Interviewer: The target is a kinase from Bacillaceae, and the sequence used may be only one domain of it: MEDFKSICVIEGIKKVDVIKNPTSFPLIGKGAQGAVFKISSDKCVKICAKPEYAVKEGNVLKIAQESPTIPRLYEVGQNYIIMEYLEGPTLFQYLESGGVLSEKLMRQILFVLKEMKRLKFTRLDADLRHIIVTKEEELKVIDHYSSYTRIRNRPELIFKGFKKLGLLPLFLEKLKEMDPESYMEWKDL
The binder is a 66-residue miniprotein, and the first working design reads: QPLTKEEAEYLLRQIIRYLTGDDPDDKKDWRYSSSGSEGDPDDEERARRKFREFLPKLLQYLLDNQ
Every structure and every verdict on binding here is computed, and nothing has been measured in a laboratory. The first candidate carries Gly39Asp, in the binder's central loop. How does it fare?

Designer: Predicted affinity is higher, so Asp39 joins the working design. Gly39 has only a backbone hydrogen bond to the target's Lys160. Asp39 keeps that bond, and its side chain adds salt bridges, attractions between opposite charges, to the target's Arg129 and Lys164. The likely reason is simple: a negative charge now sits in a positively charged patch.

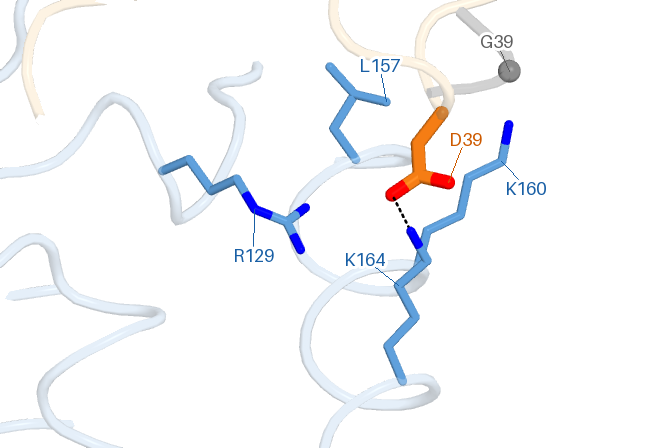
Gly39Asp, with the old side chain in gray, the new one in orange and the target's Arg129, Leu157, Lys160 and Lys164 in blue. The close-ups each come from a single predicted structure, whose polar contacts are dashed; the description keeps to bonds found in a majority of the models.

Interviewer: Next come two loop mutations together, Trp30Tyr + Ser33Glu. What happens?

Designer: Predicted binding is unchanged, and neither mutation is kept. Tyr30 packs on the target's Leu27, Ile28 and Gly29, just as Trp30 does. At position 33 the contact is a backbone hydrogen bond to the target's His130, and it survives the switch to glutamate. Perhaps one aromatic ring simply stands in for another at position 30. A few contacts elsewhere disappear, including the binder's Gln14 hydrogen bond to the target's Asp17, with no visible effect on the prediction.

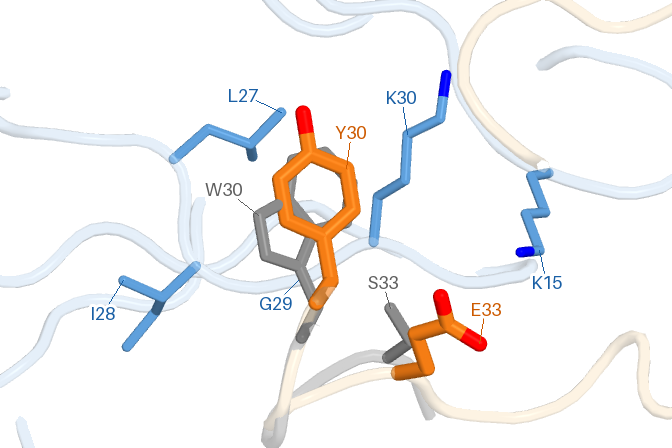
Trp30Tyr + Ser33Glu, shown with the target's Lys15, Leu27, Ile28, Gly29 and Lys30.

Interviewer: Now a single mutation, Tyr32Trp, again in the loop. Does the larger aromatic change anything?

Designer: Not measurably in the model: the candidate is predicted to bind about as tightly as the working design, which stays as it is. Tyr32 packs on the target's Ile28, Val36, Tyr85 and Ile142, and its side chain hydrogen-bonds to the backbone of Leu86. Trp32 gives up that bond and the contact with Tyr85, but reaches the target's Cys44 and Met83. A plausible reading is that extra nonpolar contact pays for the lost hydrogen bond.

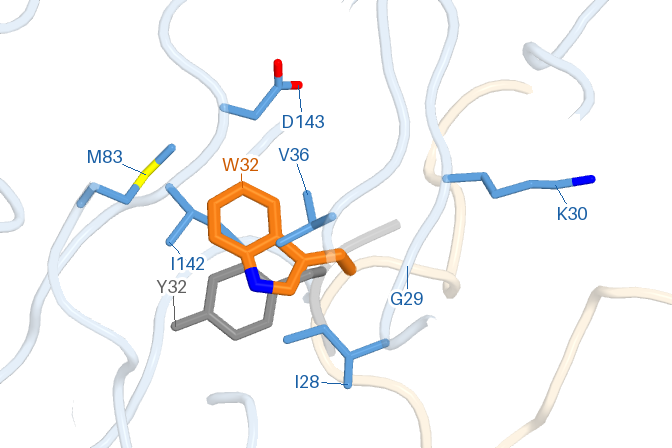
Tyr32Trp, shown with the target's Ile28, Gly29, Lys30, Val36, Met83, Ile142 and Asp143.

Interviewer: The next candidate combines Glu38Asp in the loop with Lys50Leu and Phe54Ala in the second helix. What is the verdict?

Designer: Predicted affinity is much lower, and all three are dropped. Glu38 forms a salt bridge with the target's Lys164, while the shorter Asp38 has no steady contact. Lys50 pairs with the target's Glu11 and packs on Ile13; Leu50 keeps only the packing. Phe54 packs on the target's Gly12 and Ile13, whereas Ala54 just grazes Ile13. Lost charge pairing and lost bulk may both contribute, but the trio can't say how much each one matters.

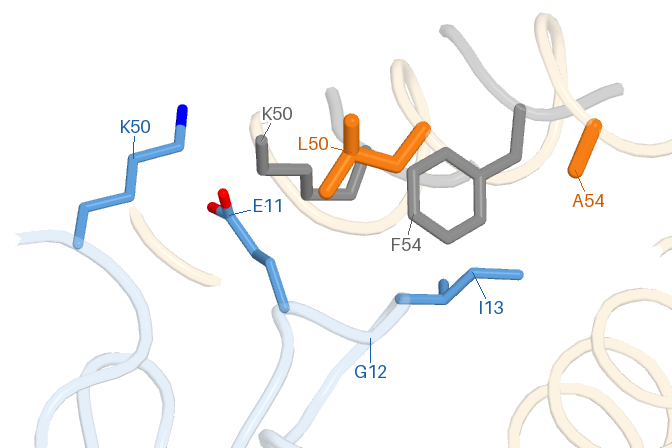
Lys50Leu + Phe54Ala, two of the three mutations, shown with the target's Glu11, Gly12, Ile13 and Lys50.

Interviewer: Then one mutation in each helix: Tyr10His in the first and Phe51Asp in the second. How do they do together?

Designer: They are predicted to bind far more weakly, so both positions revert. Tyr10 packs on the target's Ile10 and Asp17, and its side chain hydrogen-bonds to the backbone of Glu11; His10 keeps only the contact with Ile10. Asp51 still packs on the target's Ile13, as Phe51 does. My inference is that a charged group suits that greasy neighbor poorly, though this pair alone can't separate the two mutations.

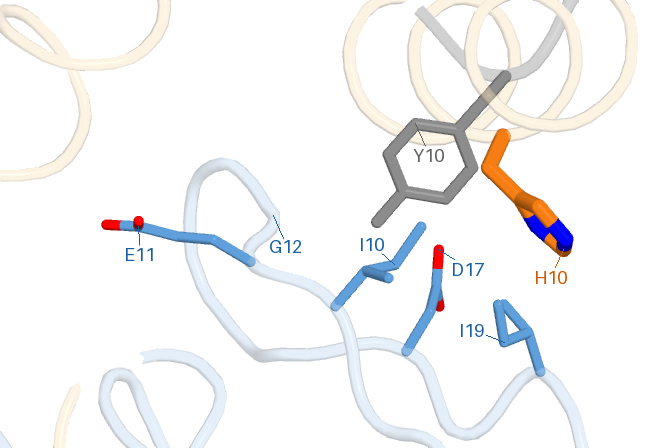
Tyr10His, one of the two mutations, shown with the target's Ile10, Glu11, Gly12, Asp17 and Ile19.

Interviewer: The next trio is Tyr18Phe in the first helix with Ser33Ala and Asp40Asn in the loop. Better or worse?

Designer: Worse: predicted binding is reduced, and the working design stands. Phe18 packs on the target's Ile13 and Lys14 just as Tyr18 does, and residue 33 keeps its backbone hydrogen bond to His130. The clearer change is at position 40, where Asp40 has a salt bridge with the target's Arg152. Asn40 still packs on Leu157 but carries no charge to pair with the arginine. That may be the reason, although the binder's Asp23 also loses its salt bridge with the target's Lys30.

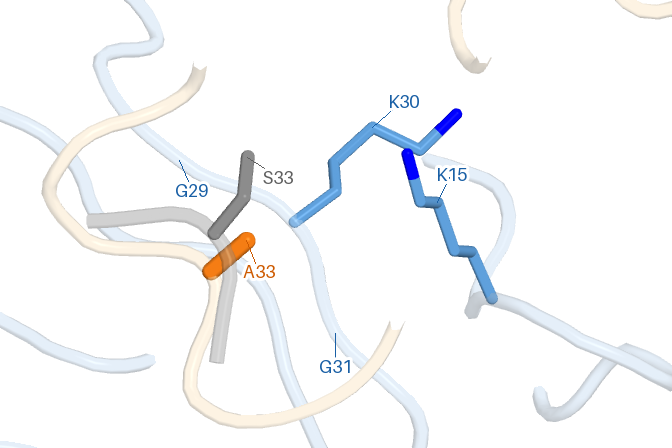
Ser33Ala, one of the three mutations, shown with the target's Lys15, Gly29, Lys30 and Gly31.

Interviewer: Tyr10His returns, this time with Arg31Asn in the loop and Asp42Glu at the start of the second helix. Does the new company matter?

Designer: This candidate is predicted to bind more tightly, and all three mutations are carried forward. His10 packs on the target's Ile10 and Ile19. Asn31 is much smaller than Arg31: it gives up contacts with the target's Tyr85, Leu86, Pro89 and Thr90, and keeps a side-chain hydrogen bond to the backbone of Gly88. Glu42 preserves the salt bridges to Arg150 and Arg152. The binder's Gln14 also gains hydrogen bonds to the backbone of Ile13 and Lys15. The contacts don't show which mutation earns the gain, but histidine at position 10 is evidently compatible with good predicted binding.

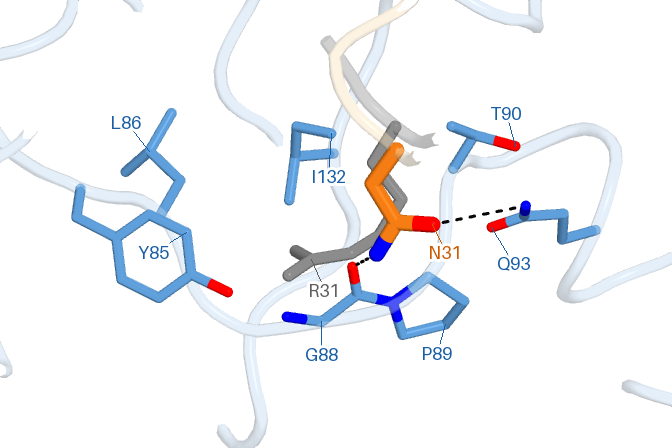
Arg31Asn, one of the three mutations, shown with the target's Tyr85, Leu86, Gly88, Pro89, Thr90, Gln93 and Ile132.

Interviewer: Two glycines and an isoleucine come next: Ser35Gly + Asp39Gly + Lys50Ile. What do they do?

Designer: Predicted affinity falls sharply, and none is kept. Asp39Gly undoes the first mutation we adopted, removing the salt bridges to the target's Arg129 and Lys164. Ile50 packs on Glu11, Gly12 and Ile13 but loses the salt bridge with Glu11. Residue 35 only grazes His130 either way. Nearby, the binder's Asp40 also loses its salt bridge with Arg152. The likeliest reason is the loss of charge pairing, though the share of each mutation stays unknown.

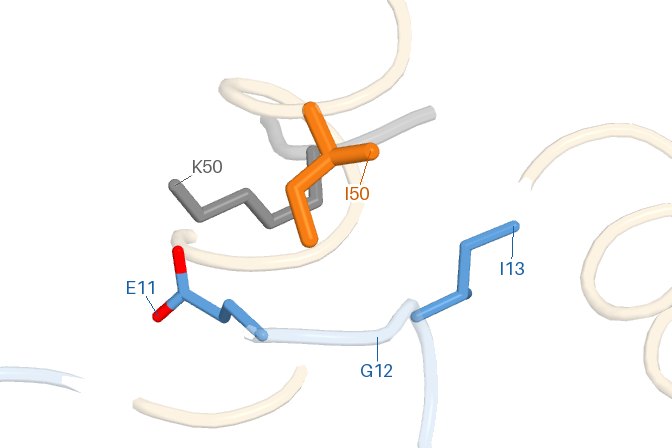
Lys50Ile, one of the three mutations, with the old binder laid onto the new pose and the target's Glu11, Gly12 and Ile13 shown.

Interviewer: Tyr32Trp is tried again, now on the updated working design. Is the answer different?

Designer: No, predicted binding is again unchanged, so Tyr32 stays. Trp32 holds its packing on the target's Ile28, Val36, Tyr85 and Ile142 and adds Cys44, Met83 and Leu86. It loses the side-chain hydrogen bond to the backbone of Leu86. As before, more nonpolar contact seems to offset one lost polar contact.

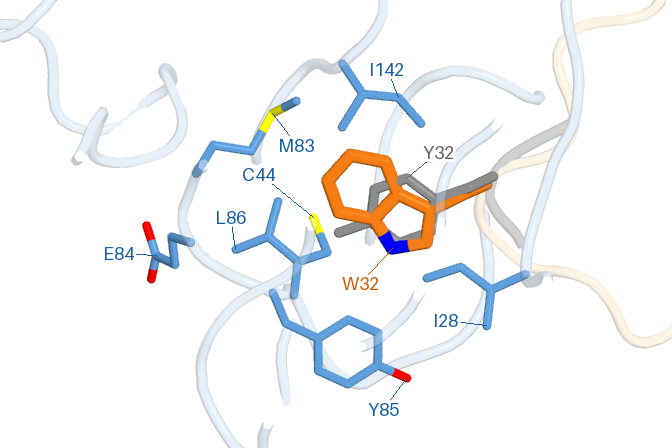
Tyr32Trp on the updated design, shown with the target's Ile28, Cys44, Met83, Glu84, Tyr85, Leu86 and Ile142.

Interviewer: The following candidate has Asp23Arg in the loop, plus Glu42Gln and Ala47Gly in the second helix. How is it ranked?

Designer: Far below the working design in predicted affinity, so it goes no further. Arg23 sits near the target's Lys15, and those like charges repel. Gln42 still packs on the target's Arg150 and hydrogen-bonds to Arg152, but both salt bridges are gone. Gly47 barely touches Ile13, much as Ala47 does. An unfavorable shift in charge is the natural suspect, with the blame unassigned among the three.

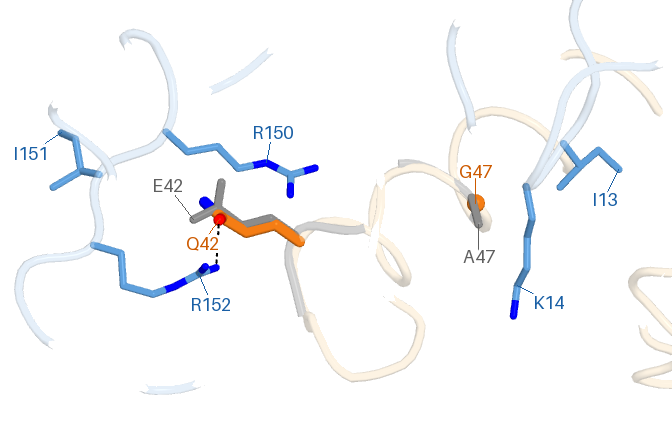
Glu42Gln + Ala47Gly, two of the three mutations, shown with the target's Ile13, Lys14, Arg150, Ile151 and Arg152.

Interviewer: What about Arg17Gln in the first helix with Phe54Tyr in the second?

Designer: Predicted binding holds level, and the working design is not altered. Arg17 has a salt bridge with the target's Asp17 but also lies near the like-charged Lys30; Gln17 has no steady contact at all. Tyr54 still packs on the target's Gly12 and Ile13, though no longer on Glu11. Perhaps removing an attraction and a repulsion together roughly cancels out at position 17, while position 54 keeps its aromatic ring.

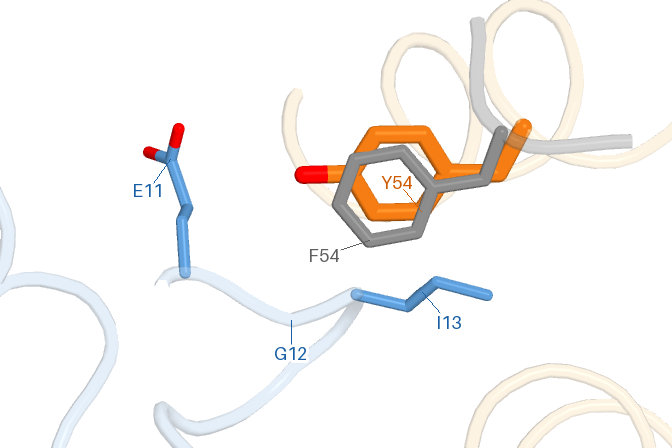
Phe54Tyr, one of the two mutations, shown with the target's Glu11, Gly12 and Ile13.

Interviewer: Asp40Asn comes back, paired with Ile15Ala in the first helix. Where does that leave predicted binding?

Designer: Reduced, so Ile15 and Asp40 both remain. Residue 15 merely brushes the target's Ile13 before and after. Asp40, by contrast, has salt bridges with the target's Arg150 and Arg152, and Asn40 keeps only the packing on Leu157. Losing the negative charge is the more visible explanation, but the pair doesn't prove it.

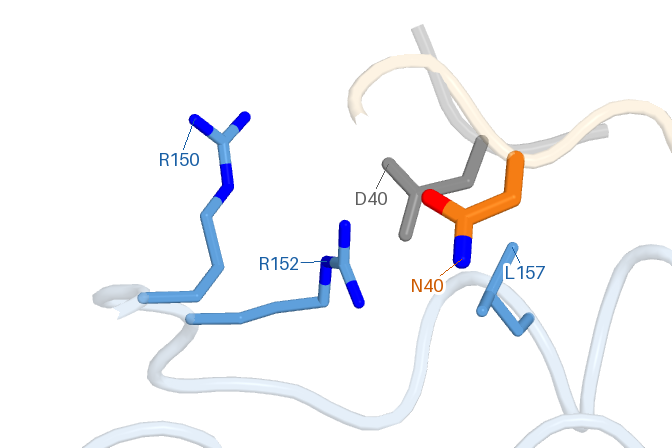
Asp40Asn, one of the two mutations, shown with the target's Arg150, Arg152 and Leu157.

Interviewer: Arg46Thr, in the second helix, is tested by itself. Is that arginine important?

Designer: Apparently not in the predictions, which show no change; the working design keeps Arg46 all the same. That is surprising on paper. Arg46 has a salt bridge with the target's Glu11, side-chain hydrogen bonds to the backbone of Ile13 and Ala32, and packing on Ala32. Thr46 has only a faint contact with Arg150. The contacts don't explain why so much can go without a cost, and they are a reminder that a long contact list is not proof of importance.

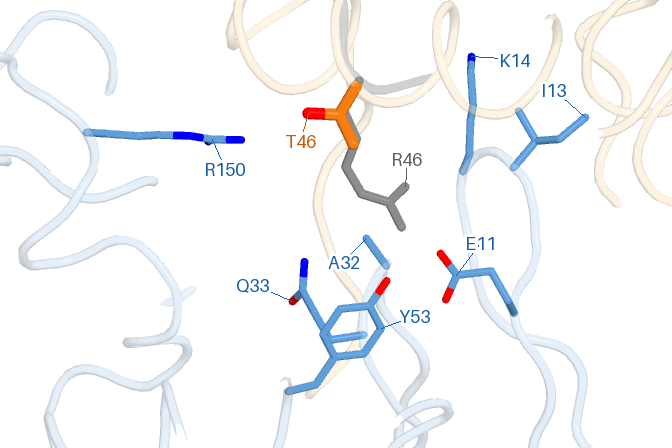
Arg46Thr, shown with the target's Glu11, Ile13, Lys14, Ala32, Gln33, Tyr53 and Arg150.

Interviewer: Position 46 changes again in a trio: Arg17Phe + Arg46Ser + Phe51His. Is it tolerated?

Designer: The trio is not: it is predicted to bind far more weakly and is set aside. Phe17 and Ser46 have no steady target contact, so the salt bridges to Asp17 and Glu11 are lost. His51 still packs on the target's Ile13. Since Arg46Thr alone is neutral, suspicion leans toward positions 17 and 51, perhaps because histidine is more polar than phenylalanine beside Ile13. Serine is not threonine, though, so this remains an inference.

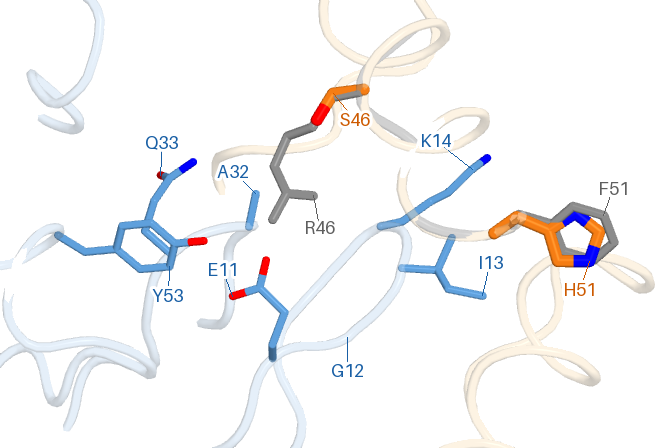
Arg46Ser + Phe51His, two of the three mutations, shown with the target's Glu11, Gly12, Ile13, Lys14, Ala32, Gln33 and Tyr53.

Interviewer: Staying in the second helix, what do Ala47Pro and Phe54Ala do together?

Designer: Predicted affinity is lower, and neither is adopted. Pro47 packs on the target's Ile13 and Lys14, which Ala47 barely reaches. Ala54 loses the packing on Glu11 and Gly12 and only skims Ile13. The small alanine probably leaves too little surface to replace the phenylalanine ring, but proline's contribution can't be separated out.

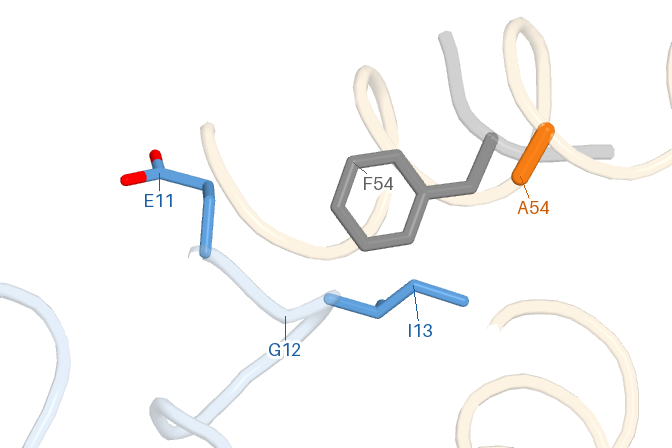
Phe54Ala, one of the two mutations, shown with the target's Glu11, Gly12 and Ile13.

Interviewer: Back to the loop for Ser34Ala + Ser35Gly. Do two such small changes register?

Designer: They do: predicted binding is improved, and Ala34 and Gly35 enter the working design. Ser34 shares a backbone-to-backbone hydrogen bond with the target's Lys30; Ala34 packs on Lys30 instead. Gly35 gains a backbone-to-backbone bond with Ala32, where Ser35 only grazes His130. The binder's Ser33 and Gly36 also gain hydrogen bonds to His130. Small residues may let the loop sit closer to the target, though the two mutations are not separated.

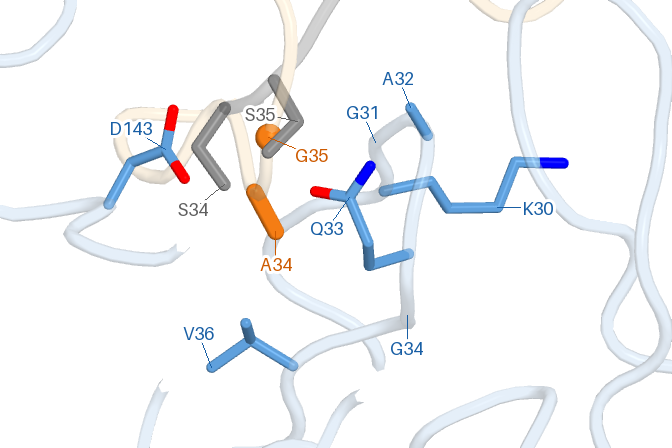
Ser34Ala + Ser35Gly, shown with the target's Lys30, Gly31, Ala32, Gln33, Gly34, Val36 and Asp143.

Interviewer: Phe51Ile is now tried alone. Can another nonpolar side chain do the job?

Designer: Not as well: predicted affinity is lower, and Phe51 stays. Ile51 still packs on the target's Ile13, so the contact list hardly distinguishes them. The loss of the flat aromatic ring is a reasonable guess at the cause. The binder's His10 also loses its hydrogen bonds to Glu11 and Asp17.

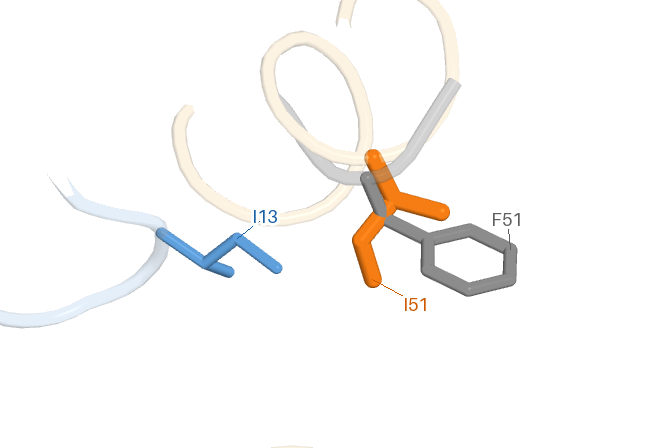
Phe51Ile, shown with the target's Ile13.

Interviewer: And Phe51Trp, which keeps an aromatic ring but makes it larger?

Designer: That is predicted to bind much more weakly, and Phe51 stays once more. Trp51 barely meets the target's Ile13, where Phe51 packs firmly. The larger side chain probably fits this spot poorly. The binder's Gln14 also loses hydrogen bonds to Asp17 and to the backbone of Lys15.

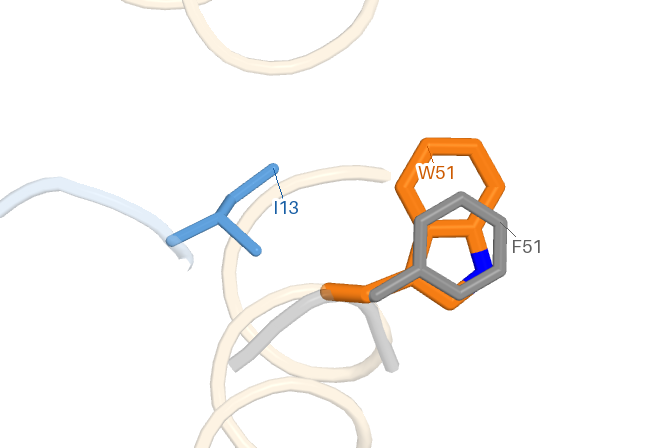
Phe51Trp, shown with the target's Ile13.

Interviewer: So which design finishes on top?

Designer: The one carrying Tyr10His, Arg31Asn, Ser34Ala, Ser35Gly, Gly39Asp and Asp42Glu. Its predicted affinity is far higher than that of the starting design: QPLTKEEAEHLLRQIIRYLTGDDPDDKKDWNYSAGGSEDDPEDEERARRKFREFLPKLLQYLLDNQ

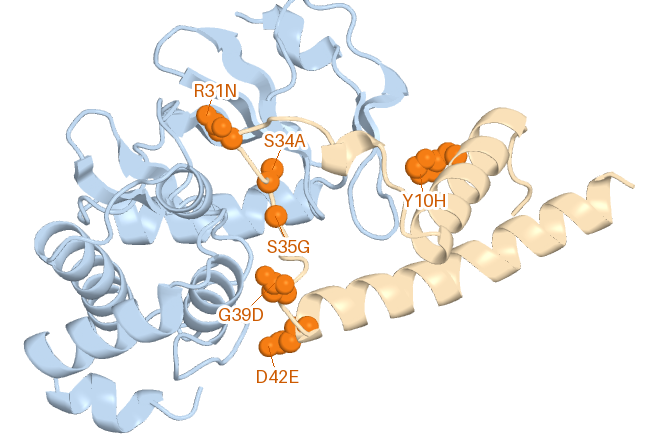
The whole complex, with the target in pale blue, the binder in pale orange and the side chains that differ from the start as orange spheres.

Interviewer: What, then, does this target want from a binder?

Designer: The predictions favor negative charge in the stretch from 38 to 42, facing the target's Arg129, Arg150, Arg152 and Lys164. Asp39 has the clearest support, since adding it alone helps. Asp40 and an acidic residue at 42 look valuable too, but their neutral replacements were only tried in company.

Against the target's Ile13, they favor phenylalanine at 51: isoleucine and tryptophan each do worse alone, and aspartate and histidine appear only in losing combinations. Position 54 seems to want an aromatic ring, because tyrosine is tolerated while alanine appears only in weaker candidates. Position 32 accepts tyrosine or tryptophan against the nonpolar surface around Ile28 and Ile142. At 34 and 35, small residues are favored as a pair.

Lys50 pairs with the target's Glu11, and both nonpolar replacements sit in losing trios, so keeping it is the cautious choice. Arg46 looks replaceable, at least by threonine. What the predictions advise against is stripping acids from the patch facing those arginines and lysines, placing positive charge near Lys15, or swapping Phe51 for something merely greasy or merely aromatic.